Scientist: The target is a small ubiquitin-related modifier from green algae. The site mixes lysines and acidic side chains with exposed backbone and small hydrophobic patches, so an antibody must pair with both kinds of charge while replacing the water around them.

The target sequence is: MGENKPETKQEQKGGETINIKVKDQDSNEVHFRVKTTTKFDKIMSAFCEKRGIDKQLTRFIFDGHRLRPDQTPQEVDMEEGDSIDMMLEQVGGSFKL

The starting Fv is: VH: EVQLVQSGAEVKKPGASVKVSCKASGYNINDYFMHWVRQAPGQGLEWIGYIFAELEYYTYRRKFQGRVTMTADTSTSTVYMELSSLRSEDTAVYYCARRSLSYYYLDYWGQGTLVTVSS VL: DVQVTQSPSSLSASVGDRVTITCRSSQSNPLIPADKQFSWYLHKPGKAPQLLIYEGSNRASGVPDRFSGSGSGTDFTLTISSLQPEDFATYYCQQYYPGRYTFGQGTKVEIK

Colleague: All the structures and outcomes here are computed predictions, with no experimental check. Numbering is sequential along each chain. Residues marked VH or VL are the antibody's, and the rest are the target's.

Scientist: VH Glu54, in CDR-H2, hydrogen-bonds to Thr38 and lies against Lys42, forming a salt bridge. Does VH Glu54Tyr make this a weaker binder?

Colleague: Yes, far weaker in the prediction, so glutamate stays. The tyrosine cannot be placed reliably, but losing the negative charge beside Lys42 is a plausible cause.

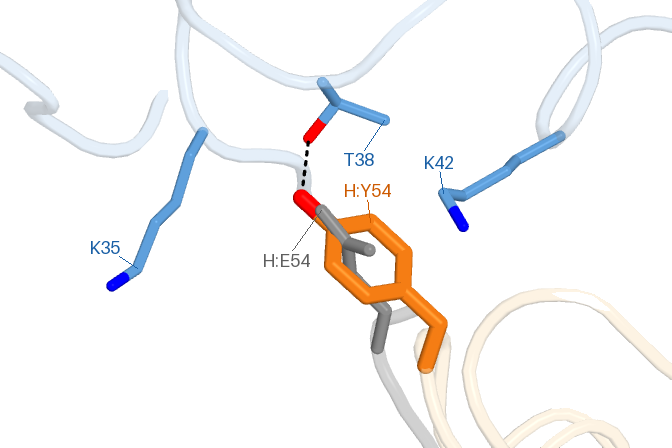
VH Glu54Tyr near target Lys35, Thr38 and Lys42, with the old side chain gray, the new one orange and target residues blue. Throughout, dashed lines are the polar contacts of just the one model drawn; the description keeps to bonds found in a majority of the models.

Scientist: VL Ile32, in CDR-L1, rests against Gly52, Ile53 and Asp54. If the VL Ile32Val candidate were made, would it lose grip?

Colleague: No, its predicted grip would tighten, making it the best design so far. Valine keeps Ile53 and Asp54 and gives up Gly52. One fewer carbon may let the two loops fit together more easily.

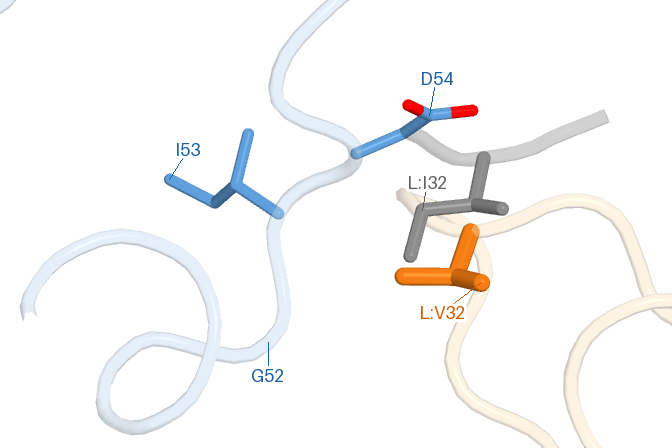
VL Ile32Val beside target Gly52, Ile53 and Asp54.

Scientist: VL Leu31 touches Ile53 and shares a backbone hydrogen bond with Asp54. Tell me whether VL Leu31Ile gains or loses affinity.

Colleague: It loses predicted affinity and is dropped. Ile53 remains in contact, but the backbone bond goes, as does the packing of VL Val32 against Asp54. Isoleucine branches at the beta carbon, which may disturb the backbone pairing.

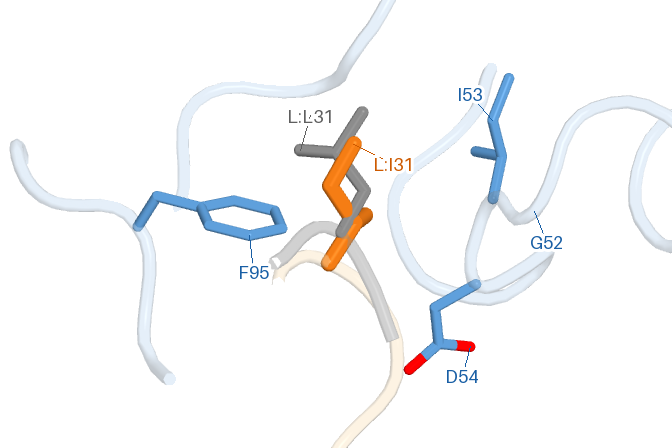
VL Leu31Ile with target Ile53, Asp54 and Phe95.

Scientist: Nearby, VL Pro33 leans on Asp54. Indicate whether changing both it and that leucine, in VL Leu31Tyr/Pro33His, raises, lowers or preserves binding.

Colleague: It roughly preserves modelled binding, and the pair is not kept. Tyrosine retains the Ile53 contact and backbone bond, histidine finds no stable partner, and VH Leu101 gains a backbone hydrogen bond to Ser45. The mutations could be neutral or could offset each other.

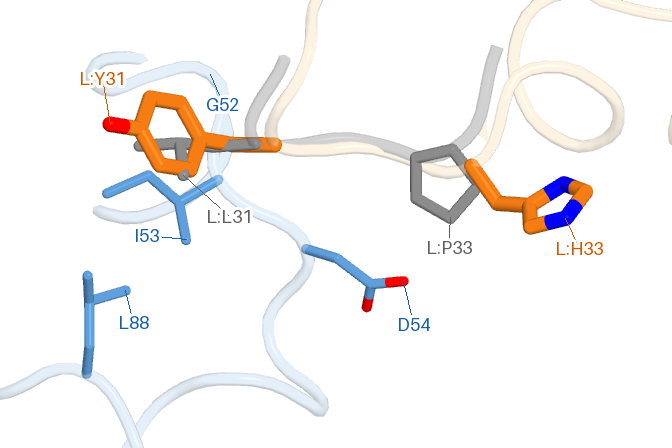
VL Leu31Tyr/Pro33His with target Ile53, Asp54 and Leu88.

Scientist: VL Tyr96, in CDR-L3, contacts Glu49 and Gly52 and hydrogen-bonds to the Glu49 backbone. Judge VL Tyr96Phe: does binding drop?

Colleague: No, it is predicted to hold about steady, and tyrosine stays. Phenylalanine keeps both packing contacts without the hydrogen bond, suggesting that the hydroxyl adds little.

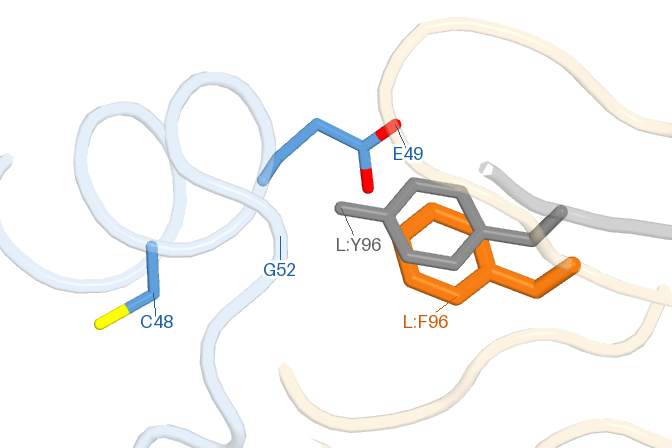
VL Tyr96Phe near target Cys48, Glu49 and Gly52.

Scientist: VH Phe52, in CDR-H2, lies against Lys42. Does VH Phe52Tyr weaken the binder?

Colleague: Yes, computed binding is much weaker, so it is discarded. The ring still meets Lys42, and the contacts don't explain the loss. Perhaps the hydroxyl is crowded or buried without a partner.

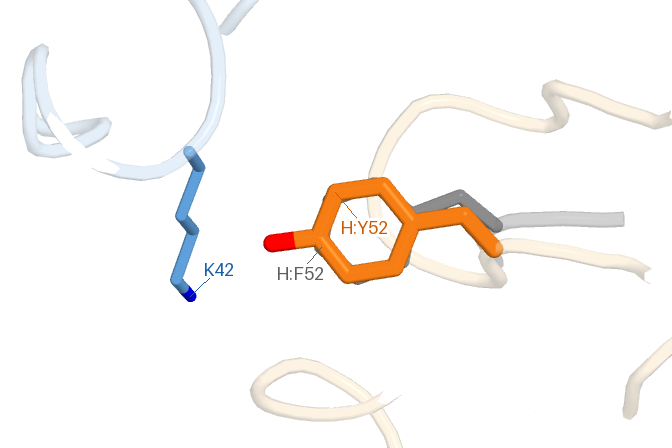
VH Phe52Tyr beside target Lys42.

Scientist: VH Arg99, in CDR-H3, only grazes Glu49. Would a VH Arg99Lys candidate lose grip?

Colleague: No, its expected grip is about the same, and arginine remains. Lysine forms a salt bridge with Glu49, VH Phe33 gains contact there, and VH Tyr104 bonds to the Ile53 backbone. However, Glu49 loses its hydrogen bond from VH Tyr50 and its packing with VL Tyr96, so the changes may cancel.

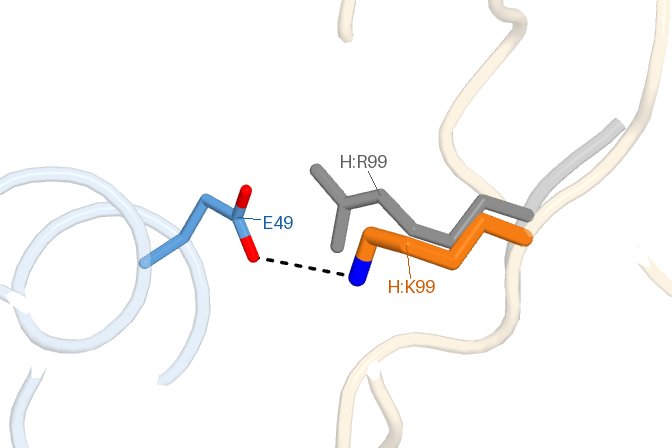
VH Arg99Lys beside target Glu49.

Scientist: Back to VL Tyr96, with its ring against Glu49 and Gly52. Does VL Tyr96Arg gain or lose affinity?

Colleague: It loses affinity in the model and is set aside. Arginine makes a salt bridge with Glu49, and hydrogen bonds appear from VH Leu101 to Ser45 and from VH Tyr104 to Ile53. These apparently fail to repay the lost ring packing and the cost of stripping water from a charge.

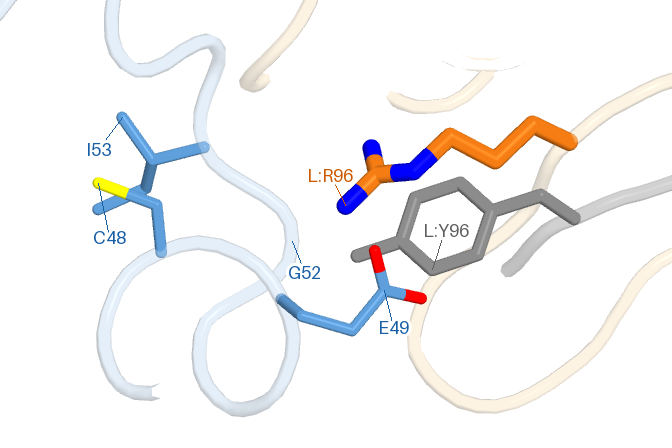
VL Tyr96Arg with target Cys48, Glu49, Gly52 and Ile53.

Scientist: VH Tyr57, in CDR-H2, sits against the target's Phe32, Ala46 and Lys50. Does VH Tyr57Phe raise, lower or preserve binding?

Colleague: It raises predicted binding, giving the best design so far. Phenylalanine touches the same residues. An aromatic ring, a methyl group and a lysine's hydrocarbon stem make a largely nonpolar patch, which probably suits a ring without a hydroxyl.

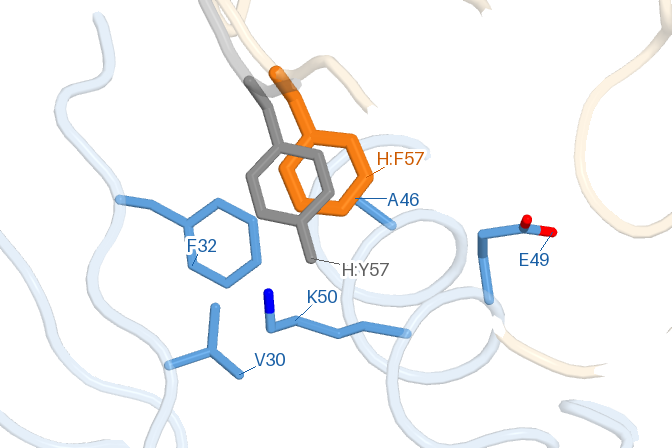
VH Tyr57Phe with target Phe32, Ala46 and Lys50.

Scientist: VH Phe57 now covers that patch, while VH Tyr104, in CDR-H3, just brushes Glu49, Ile53 and Asp54. Judge VH Phe57Tyr/Tyr104Arg: does binding drop?

Colleague: Yes, it drops in the prediction, and neither is kept. Arginine pairs with Glu49 and bonds to the Cys48 and Ile53 backbones. But tyrosine retains only Lys50, VH Leu55 leaves Ile43, and VH Ser102 loses its bond to Ser45. Undoing the previous gain probably contributes, while arginine's own effect is unclear.

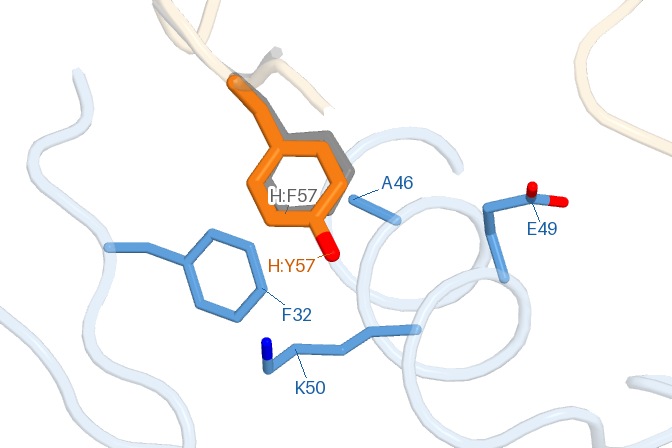
VH Phe57Tyr with target Phe32, Ala46, Glu49 and Lys50.

Scientist: VH Ser102, in CDR-H3, hydrogen-bonds to Ser45 and Lys55. VL Leu31 now touches Phe95 as well as Ile53, and still pairs with the Asp54 backbone. Does VH Ser102Gly/VL Leu31Val make a weaker binder?

Colleague: Yes, a far weaker one by prediction, so both are dropped. Glycine hardly reaches Ser45, and valine keeps only Ile53. Valine is beta-branched like isoleucine and loses the same backbone bond, but the missing serine bonds could matter too.

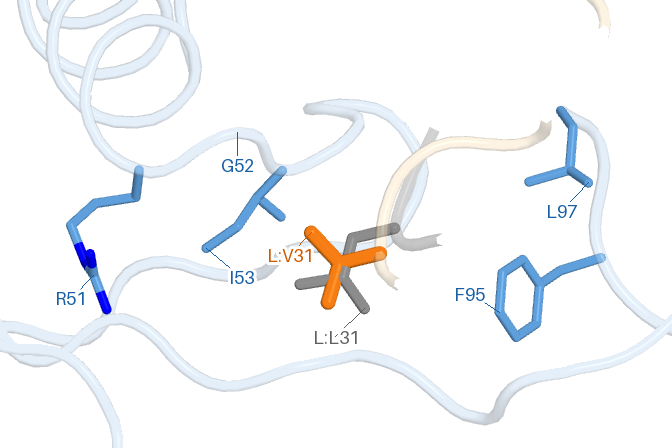
VL Leu31Val with target Gly52, Ile53 and Phe95.

Scientist: VL Leu31 therefore keeps those contacts, and VL Tyr96 touches Glu49 and bonds to its backbone. Would VL Leu31Tyr/Tyr96Phe lose grip?

Colleague: No, its modelled grip would tighten, and this becomes the best design so far. VL Tyr31 holds Ile53 and the Asp54 backbone, while VL Phe96 has no lasting contact. VH Phe33 and VH Phe57 gain Glu49, and VH Tyr104 gains Asp54. Meanwhile VH Leu55 loses Ile43, VH Phe57 loses Phe32, and VH Ser102 loses Ser45. The interface may settle differently as a whole. Both mutations appeared earlier in neutral candidates, so neither can take the credit alone.

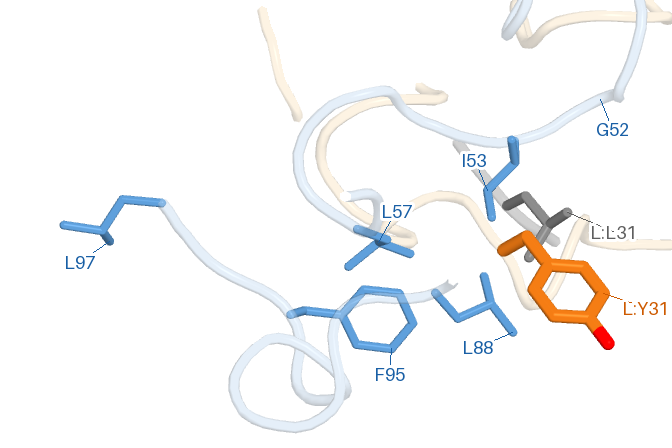
VL Leu31Tyr with target Ile53, Leu57, Leu88 and Phe95.

Scientist: VH Phe52 still rests on the positively charged Lys42. Tell me whether VH Phe52Asp gains or loses affinity.

Colleague: It loses computed affinity, so phenylalanine stays. Aspartate touches Lys42 and forms a salt bridge, but VH Asp31 and VH Glu54 lose theirs. Another acid seems merely to compete for the same lysine.

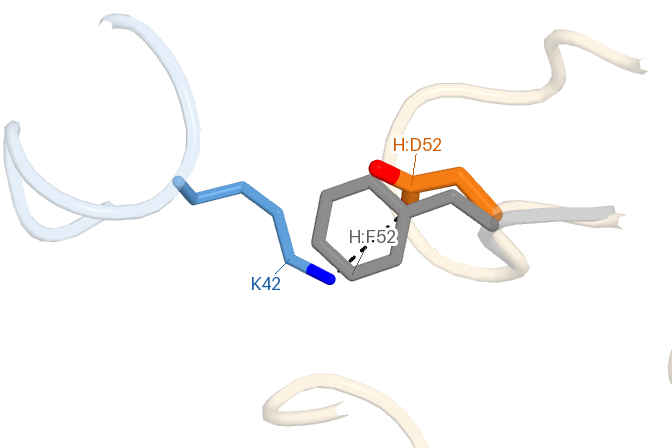
VH Phe52Asp beside target Lys42.

Scientist: VL Pro98, in CDR-L3, nestles against Glu49 and Gly52. Indicate whether VL Pro98Ile raises, lowers or preserves binding.

Colleague: It lowers predicted binding sharply and is rejected. Isoleucine keeps only Gly52. VL Val32 and VL Phe96 gain contacts, but VH Phe33 and VH Phe57 leave Glu49, and VH Tyr104 leaves Asp54. Proline's rigidity may shape the loop so that both chains can engage.

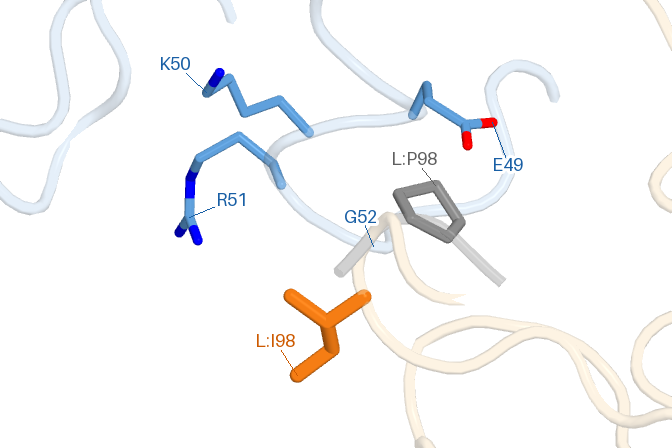
VL Pro98Ile near target Glu49, Arg51 and Gly52, with the old binder overlaid on the new pose.

Scientist: VH Leu101, in CDR-H3, lies along Asp41, Lys42 and Ser45 on the helix, and VL Pro33 meets Asp54. Judge VH Leu101Trp/VL Pro33Tyr: does binding drop?

Colleague: Yes, it is predicted to drop steeply, and neither is retained. Tryptophan keeps Lys42 and Ser45 but loses Asp41, and tyrosine only skims Leu97. VL gains packing from Arg51 to Ile53, yet VH Ser102 loses its bond to Lys55, and VH Tyr104 and VL Lys36 stop packing against Asp54. The added bulk may displace the loops, though either mutation could be responsible.

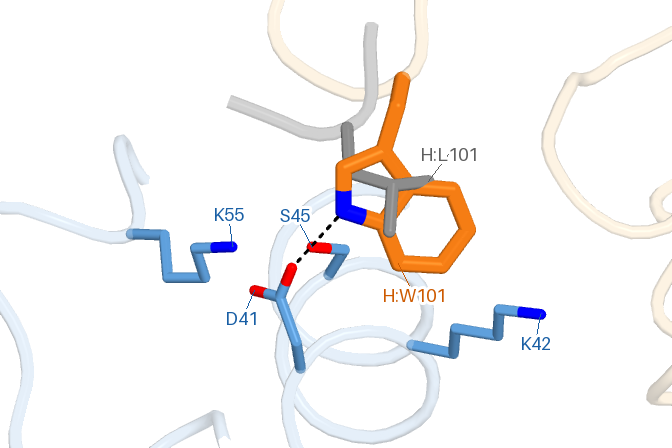
VH Leu101Trp with target Asp41, Lys42, Ser45 and Lys55.

Scientist: VL Pro30, in CDR-L1, makes only glancing contact with Phe95. Does VL Pro30Val weaken the binder?

Colleague: No, expected binding is essentially unchanged, and proline stays. Valine touches Phe95 just as lightly, so this position probably contributes little.

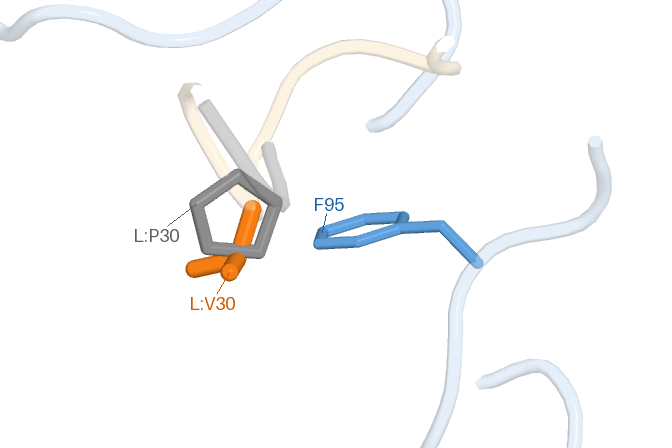
VL Pro30Val near target Phe95.

Scientist: VL Val32 now rests on Asp54 alone. If VL Val32Ile were made, would it lose grip?

Colleague: Yes, its predicted grip would loosen, so valine stays. Isoleucine still meets Asp54, but VL Tyr31 loses Ile53 and its backbone bond, and VH Tyr104 comes off Asp54. As in the earlier comparison, the extra carbon seems to hinder the fit between the loops.

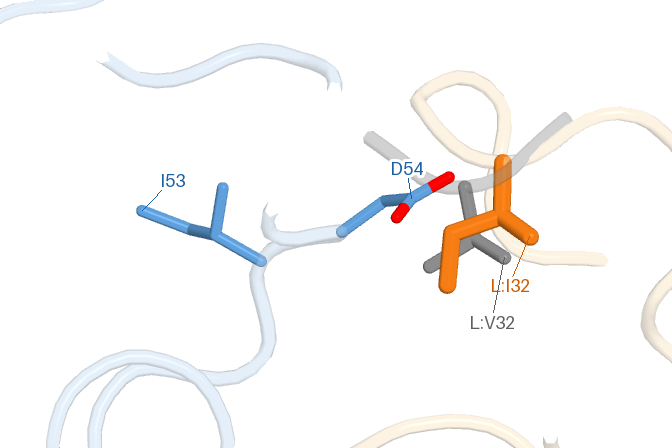
VL Val32Ile beside target Ile53 and Asp54.

Scientist: Which design comes out best overall?

Colleague: The one carrying VH Tyr57Phe and VL Leu31Tyr/Ile32Val/Tyr96Phe. It is predicted to bind far better than the start, with a confidently modelled interface.

Its sequence is: VH: EVQLVQSGAEVKKPGASVKVSCKASGYNINDYFMHWVRQAPGQGLEWIGYIFAELEFYTYRRKFQGRVTMTADTSTSTVYMELSSLRSEDTAVYYCARRSLSYYYLDYWGQGTLVTVSS VL: DVQVTQSPSSLSASVGDRVTITCRSSQSNPYVPADKQFSWYLHKPGKAPQLLIYEGSNRASGVPDRFSGSGSGTDFTLTISSLQPEDFATYYCQQFYPGRYTFGQGTKVEIK

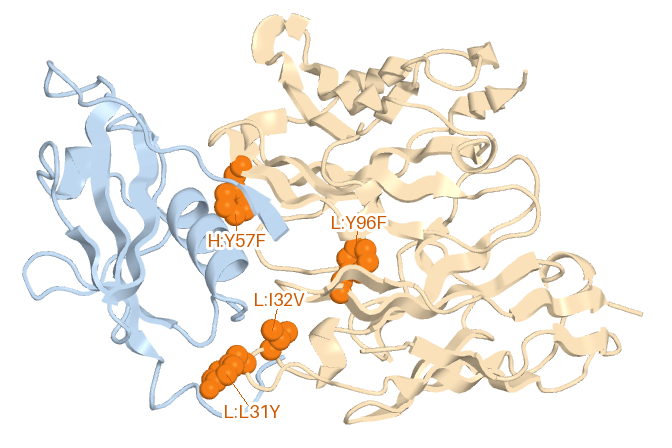
The final complex, with the target pale blue, the binder pale orange and side chains that differ from the start as orange spheres.

Scientist: What does this target want from a binder?

Colleague: On the helix, the predictions favor surrounding Lys42 with the acids VH Asp31 and VH Glu54, the plain ring of VH Phe52, and VH Leu101. They favor nonpolar VH Phe57 over Ala46 and Lys50, while Glu49 finds polar partners in VH Tyr50, VH Arg99 and VL Tyr101.

Along the loop from Gly52 to Lys55, they favor a backbone bond to Asp54 from tyrosine or leucine at VL position 31, with the small VL Val32 beside it. VL Lys36 pairs with Asp54, VH Ser102 bonds to Lys55, and rigid VL Pro98 covers Gly52.

They disfavor hydroxyls on the rings at VH positions 52 and 57, beta-branching at VL position 31, and probably extra bulk where the loops already fit. They also give no reason to add salt bridges to Lys42 or Glu49, since the new ones came at the expense of existing contacts.